The target is a putative Fis-like DNA-binding protein from Gammaproteobacteria.

Target sequence: MSPTLNRSQQETQLEPLGHGTLRDHVDRALANYFAHLDGHPVDNVYELVLSEIEPPLLERVLKFTNRNQTKASAILGLNRGTLRKKLKMYGLLT

Starting nanobody, numbered sequentially along the chain: QVQLVESGGALVQPGGSLRLSCAASGFTGRTLWTRWYRQAPGKEREWVAGIMADTGSTSYEDSVEGRFTISRDDARNTVYLQMNSLKPEDTAVYYCTKKVRRPGELISYLYWGQGTQVTVSS

Predicted starting complex, target first:
Amino acid sequence: MSPTLNRSQQETQLEPLGHGTLRDHVDRALANYFAHLDGHPVDNVYELVLSEIEPPLLERVLKFTNRNQTKASAILGLNRGTLRKKLKMYGLLT
Amino acid sequence: QVQLVESGGALVQPGGSLRLSCAASGFTGRTLWTRWYRQAPGKEREWVAGIMADTGSTSYEDSVEGRFTISRDDARNTVYLQMNSLKPEDTAVYYCTKKVRRPGELISYLYWGQGTQVTVSS
């Protein structure tokens, strides 16, 4: 959905937010991050990025499987224990 | 400047207790959550416990649930980890992390402290 216009004519499914791939959006967000540090330390960027991306990934797969964690773990390619830990960590377990 | 400072790590016997503190200063923006992670020698860093800033909701990794309690003191801008019934497996450097969203920023900021050593001798 565009930030300034709602494409309400197509309300049955989510539409792509606009131009660019997931890769492009991640790249632009990180370019902005590095450009505007304002004296903040730059460390643990890998975890920073994961904490932005994993929650929506997990939520969508949970929705797809009707919150069946066994099916979700298979689709994600994660073992069940790893998935459960991530869900608890992100506040998604319930 | 923005700082997270952990303290309270010590050497204790199995079955003992410790309380870790994570004092935050210099932050601007809205805290989303604060978490504790730990890293034992030769192992990957792992999540231990977290508290969501908006709701106060807490969560724990399975191996510490029932023994550890995360809490906060907003007046002191400090988050605590009360660790009871400590085991040798709990030996690690414990790190505090805080995720903060500043107004107008597209990506949240993730901050880490320097770590505090907890050693549980068998």

Every structure and effect on binding here was predicted by computer, not measured.

## Step 1: R35G+S59G+S108L+Y109F

Computationally, the binder carrying R35G+S59G+S108L+Y109F bound comparably to the starting design, which remained the incumbent. Removing binder Arg35 gave up contact with target Met89 and Tyr90, while Gly59 and Phe109 lacked the hydroxyls that had hydrogen-bonded to the target backbone. The new Leu108 settled against target Leu48, Ser51 and Glu52, perhaps offsetting those losses.

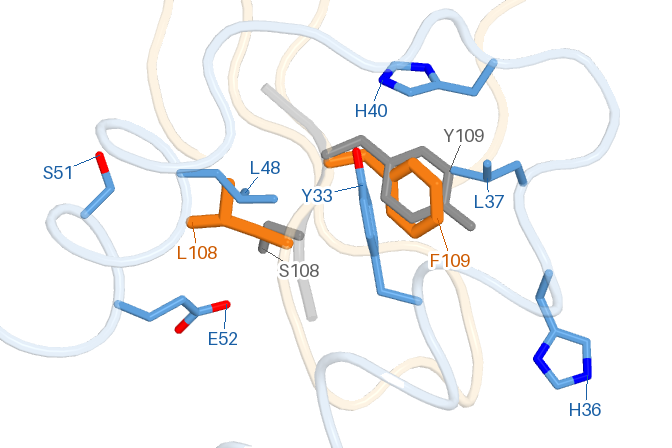
S108L and Y109F, with old side chains in gray, new ones in orange, and target residues including Tyr33, His40 and Leu48 in blue. The close-ups each come from a single predicted structure, whose polar contacts are dashed; the description keeps to bonds found in a majority of the models.

## Step 2: S59W+L110V+Y111T

S59W+L110V+Y111T appeared highly detrimental to predicted binding. In the incumbent, Ser59 had bonded to the backbone of target Lys88, Leu110 had rested on target Glu47 and Leu48, and Tyr111 had met target His40. The variant could not be placed reliably, so its contacts offered no explanation.

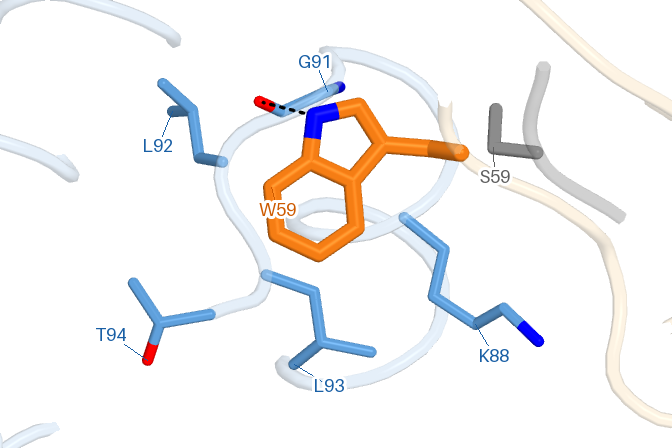
S59W beside target Lys88, Gly91 and Leu93.

## Step 3: R30G+L32A+M52L

Swapping in R30G+L32A+M52L was predicted to make a stronger binder, and this became the incumbent. None of these CDR1 and CDR2 positions touched the target consistently before or after, so direct contacts did not explain the gain.

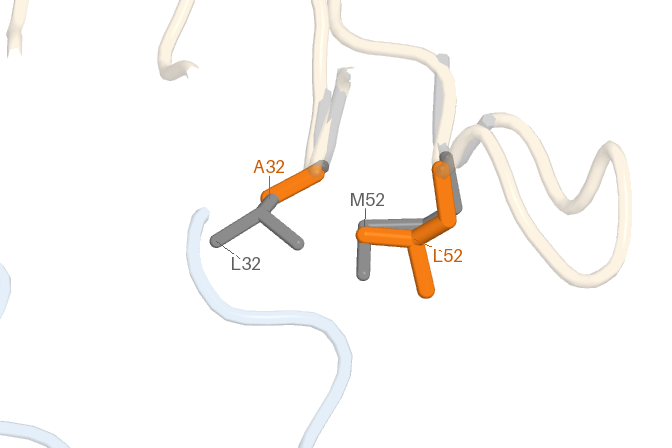
M52L and L32A, with no target residue near enough to draw.

## Step 4: K99H+E105S+L106D

With K99H+E105S+L106D on the binder, predicted binding was flat, and the incumbent stayed. Binder Lys99 had formed a salt bridge with target Glu52 and hydrogen bonds with target Ser51. His99 kept a hydrogen bond to that glutamate, which may have sufficed. Ser105 and Asp106 lost touch with target Asn32, while binder Arg102 picked up target His36.

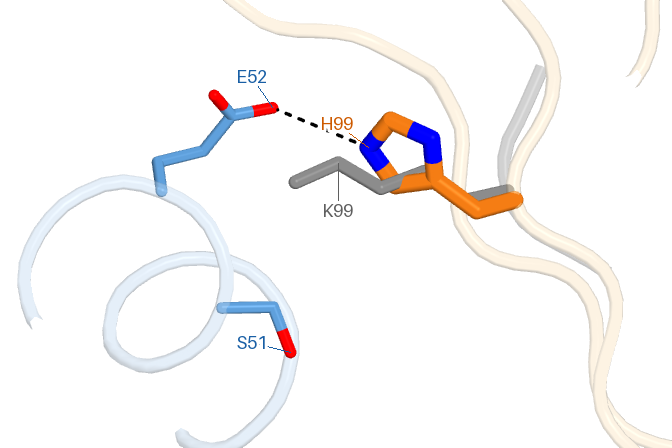
K99H beside target Ser51 and Glu52.

## Step 5: W33Y+S59W+S108T+Y111R

The W33Y+S59W+S108T+Y111R variant was predicted to bind far worse, and no dependable model of its complex emerged. Like step 2, it replaced the binder's small, hydrogen-bonding Ser59 with tryptophan and removed the ring resting on target His40. Either change could have been responsible, but neither was isolated.

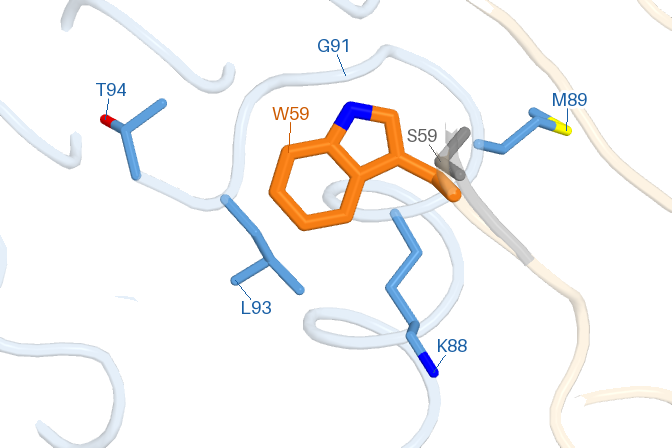
S59W near target Lys88, Met89 and Gly91.

## Step 6: L106S+S108G

The modelled interface after L106S+S108G was plausibly more stable, and both mutations were kept. Ser106 still met target Ala29, while Gly108 lost a backbone hydrogen bond to target Glu52. Nearby, binder Arg101 gained a salt bridge to that glutamate, and binder Lys99 leaned onto target Leu48. Smaller residues may have let CDR3 settle differently.

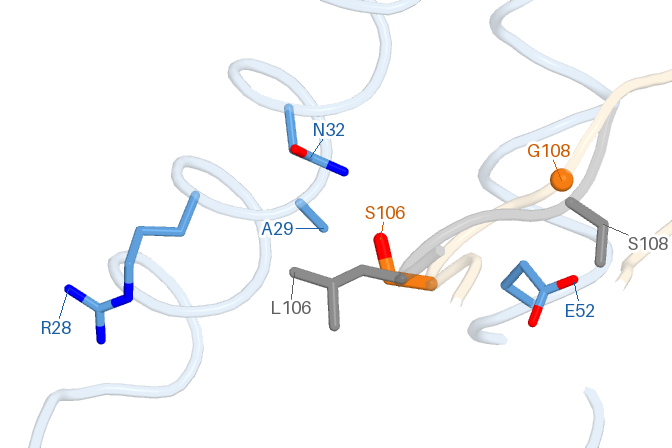
L106S and S108G with target Ala29, Asn32 and Glu52.

## Step 7: S57Q+R102G+P103S+Y111W

Computationally, the binder carrying S57Q+R102G+P103S+Y111W bound more favorably than the incumbent and replaced it. Binder Tyr111 had touched and hydrogen-bonded to target His40; the broader Trp111 dropped that bond but covered target Pro41 too. Gln57 only grazed target Gly91, and the other two positions made no lasting contact. The larger ring plausibly outweighed polar contacts lost elsewhere, though it was never tested alone.

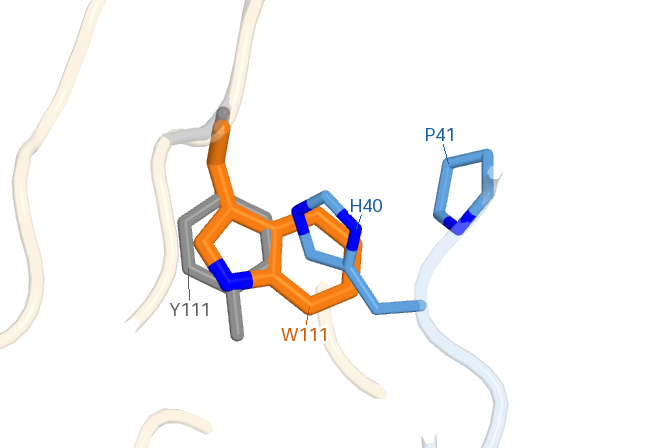
Y111W beside target His40 and Pro41.

## Step 8: I107R+G108H+Y109F+L110V

I107R+G108H+Y109F+L110V appeared very damaging to computed binding. Binder Ile107 and Tyr109 had together covered a largely hydrophobic patch of target Tyr33, Leu37, His40 and Leu48. Their replacements reached only target His36, and Val110 lost the backbone bond to target His40. Since Y109F had been tolerated in step 1, its companions, including the charged Arg107, were likelier causes.

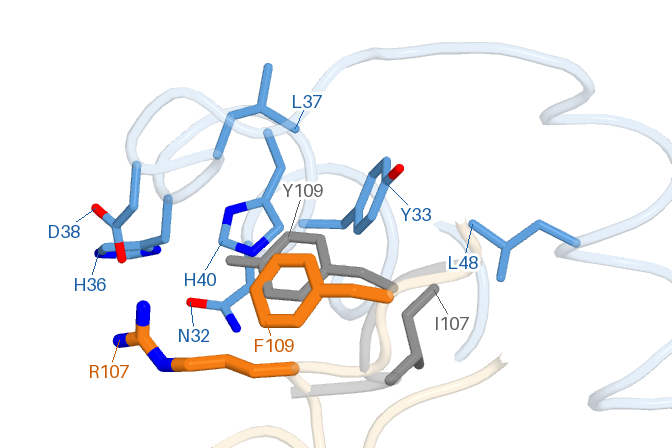
Y109F and I107R with target Tyr33, His36 and Leu48.

## Step 9: R35I+S59K+G108F

Swapping in R35I+S59K+G108F was expected to leave a much weaker binder. No trustworthy pose was found, so any explanation was tentative. Ile35 could not reproduce the arginine's salt bridge to target Glu47, Lys59 put a positive charge where serine had met target Lys88, and Phe108 added bulk to CDR3.

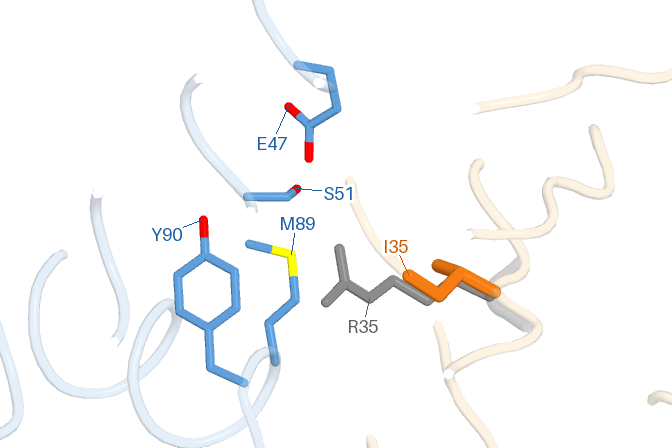
R35I laid onto the incumbent's pose, with target Glu47, Met89 and Tyr90.

## Step 10: R35A+S59G+E105Y+Y109H

R35A+S59G+E105Y+Y109H on the binder sent predicted binding down. Ala35 lost target Glu47, Met89 and Tyr90, and Gly59 lost the bond to target Lys88. His109 stayed on target Tyr33 and His40 but released Leu37 and the His36 backbone. New contacts from Tyr105 to target Arg28, Ala29 and Asn32 apparently did not compensate.

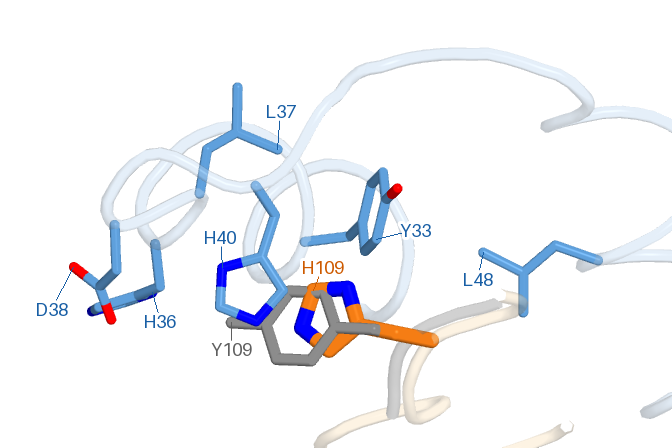
Y109H among target Tyr33, His36, Leu37 and His40.

## Step 11: K99N+S106T+Y109F+L110K

The K99N+S106T+Y109F+L110K variant bound worse in the prediction. The short, neutral Asn99 lost both target Glu52 and Leu48. Lys110 formed a salt bridge with target Glu47, but it left target Leu48, and binder Arg35 lost its own bridge to that glutamate. Phe109 kept the ring's packing without its hydrogen bond, while Thr106 gained a bond to target Tyr33. Uncovering the target's leucine may have been costly.

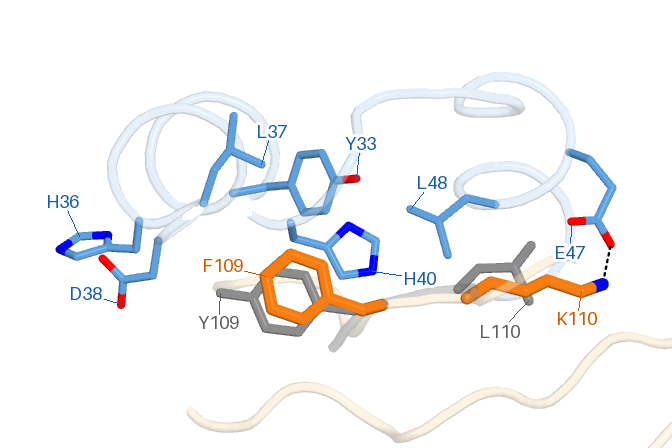
Y109F and L110K with target Tyr33, His40, Glu47 and Leu48.

## Step 12: R35V+K99M+E105Q+I107V

After R35V+K99M+E105Q+I107V, the modelled interface was plausibly far less stable. Val35 and Met99 removed the charges that had paired with target Glu47 and Glu52, and the binder shifted position. Val107 touched more of the target than isoleucine had, including Ala29 and Leu30, but this apparently could not replace the salt bridges.

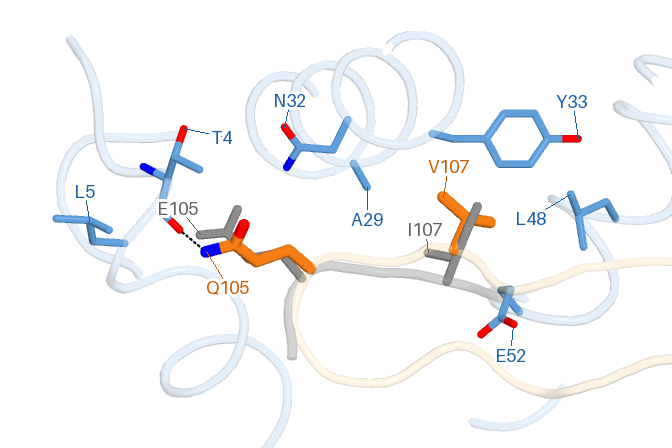
I107V and E105Q with target Ala29, Asn32, Tyr33 and Leu48.

## Step 13: S59F+K99L

Computationally, the binder carrying S59F+K99L bound less favorably than the incumbent. Phe59 lay against target Gly91 instead of bonding to the target's Lys88 backbone. Leu99 only brushed target Leu48 and Glu52, with no charge for a salt bridge. Both mutations offered hydrophobic groups to polar partners, a likely reason for the decline.

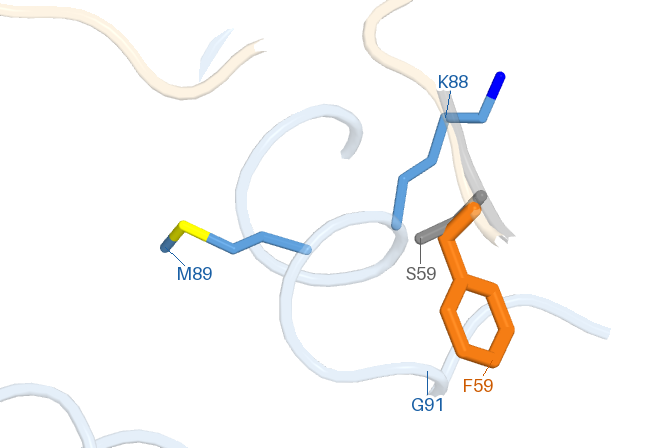
S59F beside target Lys88, Met89 and Gly91.

## Step 14: R35P+S59I+G108A+L110Y

R35P+S59I+G108A+L110Y appeared strongly detrimental to modelled binding. Pro35 held none of the arginine's contacts and may have strained its own strand. Ile59 and Tyr110 still lay against the target, but the hydrogen bonds to its Lys88 and His40 were gone. Ala108 made only glancing contact.

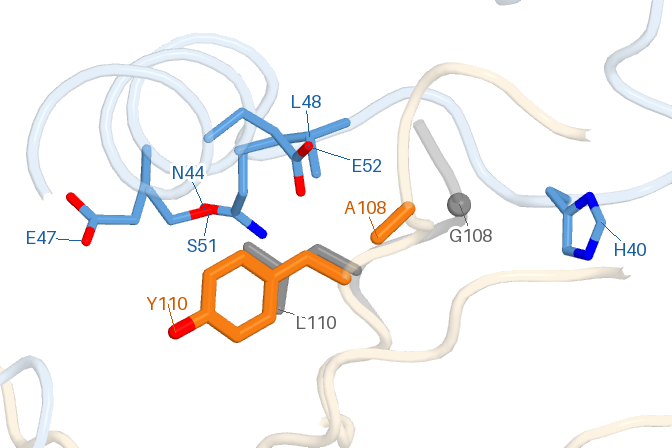
L110Y and G108A with target His40, Glu47, Leu48 and Glu52.

## Step 15: Q57R+S106L+Y109N+W111Y

Swapping in Q57R+S106L+Y109N+W111Y was predicted to weaken binding greatly. Asn109 merely skimmed target Tyr33 and Leu48, and Tyr111 lost target Pro41 and scarcely reached His40. Arg57 bonded to the backbone of target Leu93, but this and other polar gains seemed a poor exchange for aromatic packing.

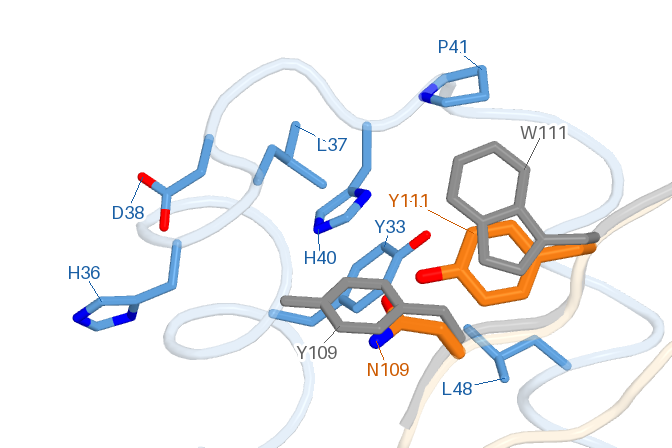
Y109N and W111Y with target Tyr33, His40 and Pro41.

## Step 16: Q57R+S106I+Y109L+W111Y

With Q57R+S106I+Y109L+W111Y on the binder, computed binding was sharply down. Leu109 retained target Tyr33 and His40 but lost Leu37 and the bond to the His36 backbone, and Tyr111 again missed target Pro41. Arg57 bonded to target Gly91 this time, and Ile106 met target Ala29. Keeping binder position 109 hydrophobic did not rescue the combination.

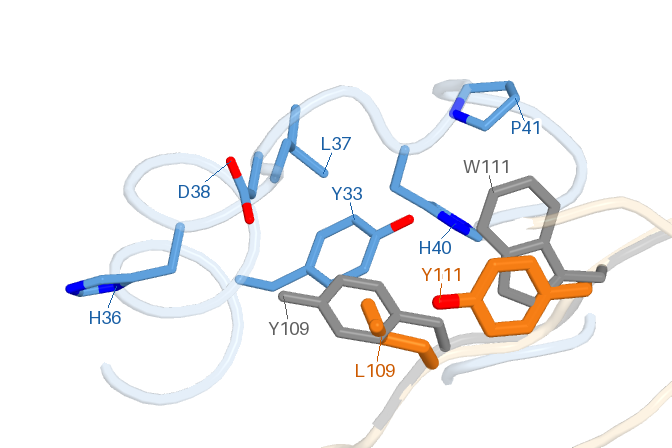
Y109L and W111Y with target Tyr33, Leu37, His40 and Pro41.

## Step 17: Q57S+Y109G+W111Y

The Q57S+Y109G+W111Y variant was predicted to bind worse. Gly109 only grazed target Leu48, while Ser57 and Tyr111 made no lasting contact. Yet removing the side chain at 109 cost less than the previous two steps had. Their Arg57 or larger residues at 106 may have added harm, though the contacts did not show how.

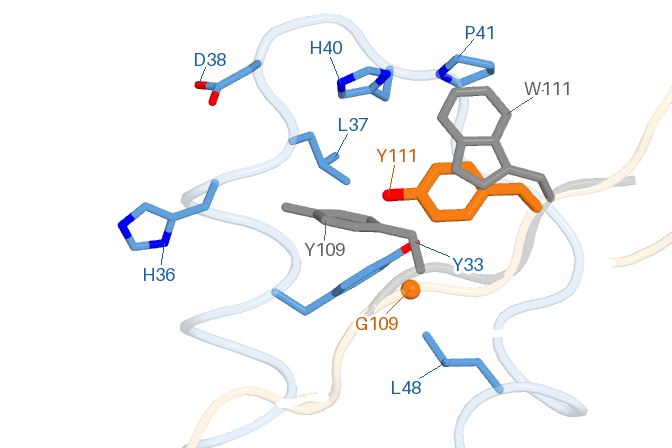
Y109G and W111Y with target Tyr33, His40, Pro41 and Leu48.

## What this target wants

The best design came from step 7 and was predicted to bind far better than the start. It carried R30G+L32A+M52L, L106S+S108G and S57Q+R102G+P103S+Y111W.

Final sequence: QVQLVESGGALVQPGGSLRLSCAASGFTGGTAWTRWYRQAPGKEREWVAGILADTGQTSYEDSVEGRFTISRDDARNTVYLQMNSLKPEDTAVYYCTKKVRGSGESIGYLWWGQGTQVTVSS

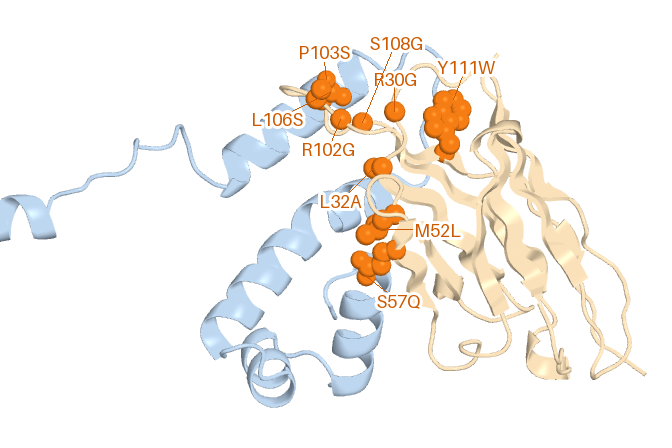
The final complex, with the target in pale blue, the binder in pale orange and side chains that differ from the start as orange spheres.

The predictions favored a hydrophobic, aromatic CDR3 face: binder Ile107 on target Tyr33 and Leu48; Tyr109 on target Tyr33, Leu37 and His40; Leu110 on target Glu47 and Leu48; and Trp111 across target His40 and Pro41. They also favored positive side chains, binder Arg35 and Lys99, opposite target Glu47 and Glu52, and a small Ser59 at the target's Lys88 backbone.

The framework supplied the rest, although no mutation tested it. Binder Glu46, Asp62 and Glu65 paired with the target's basic Arg84, Lys85 and Lys88 patch, and binder Trp47 rested on target Lys88 and Met89. Binder Tyr37 met target Glu47, while binder Arg45 and Trp112 met target Asn44.

On the binder, the predictions disfavored combinations that enlarged residue 59, replaced Ile107 or Leu110, removed the ring at 109, shrank 111, or left 99 without a polar link to target Glu52. Losing Arg35 was tolerated only once, alongside new packing from Leu108. Because mutations always came in groups, each of these preferences remains an inference.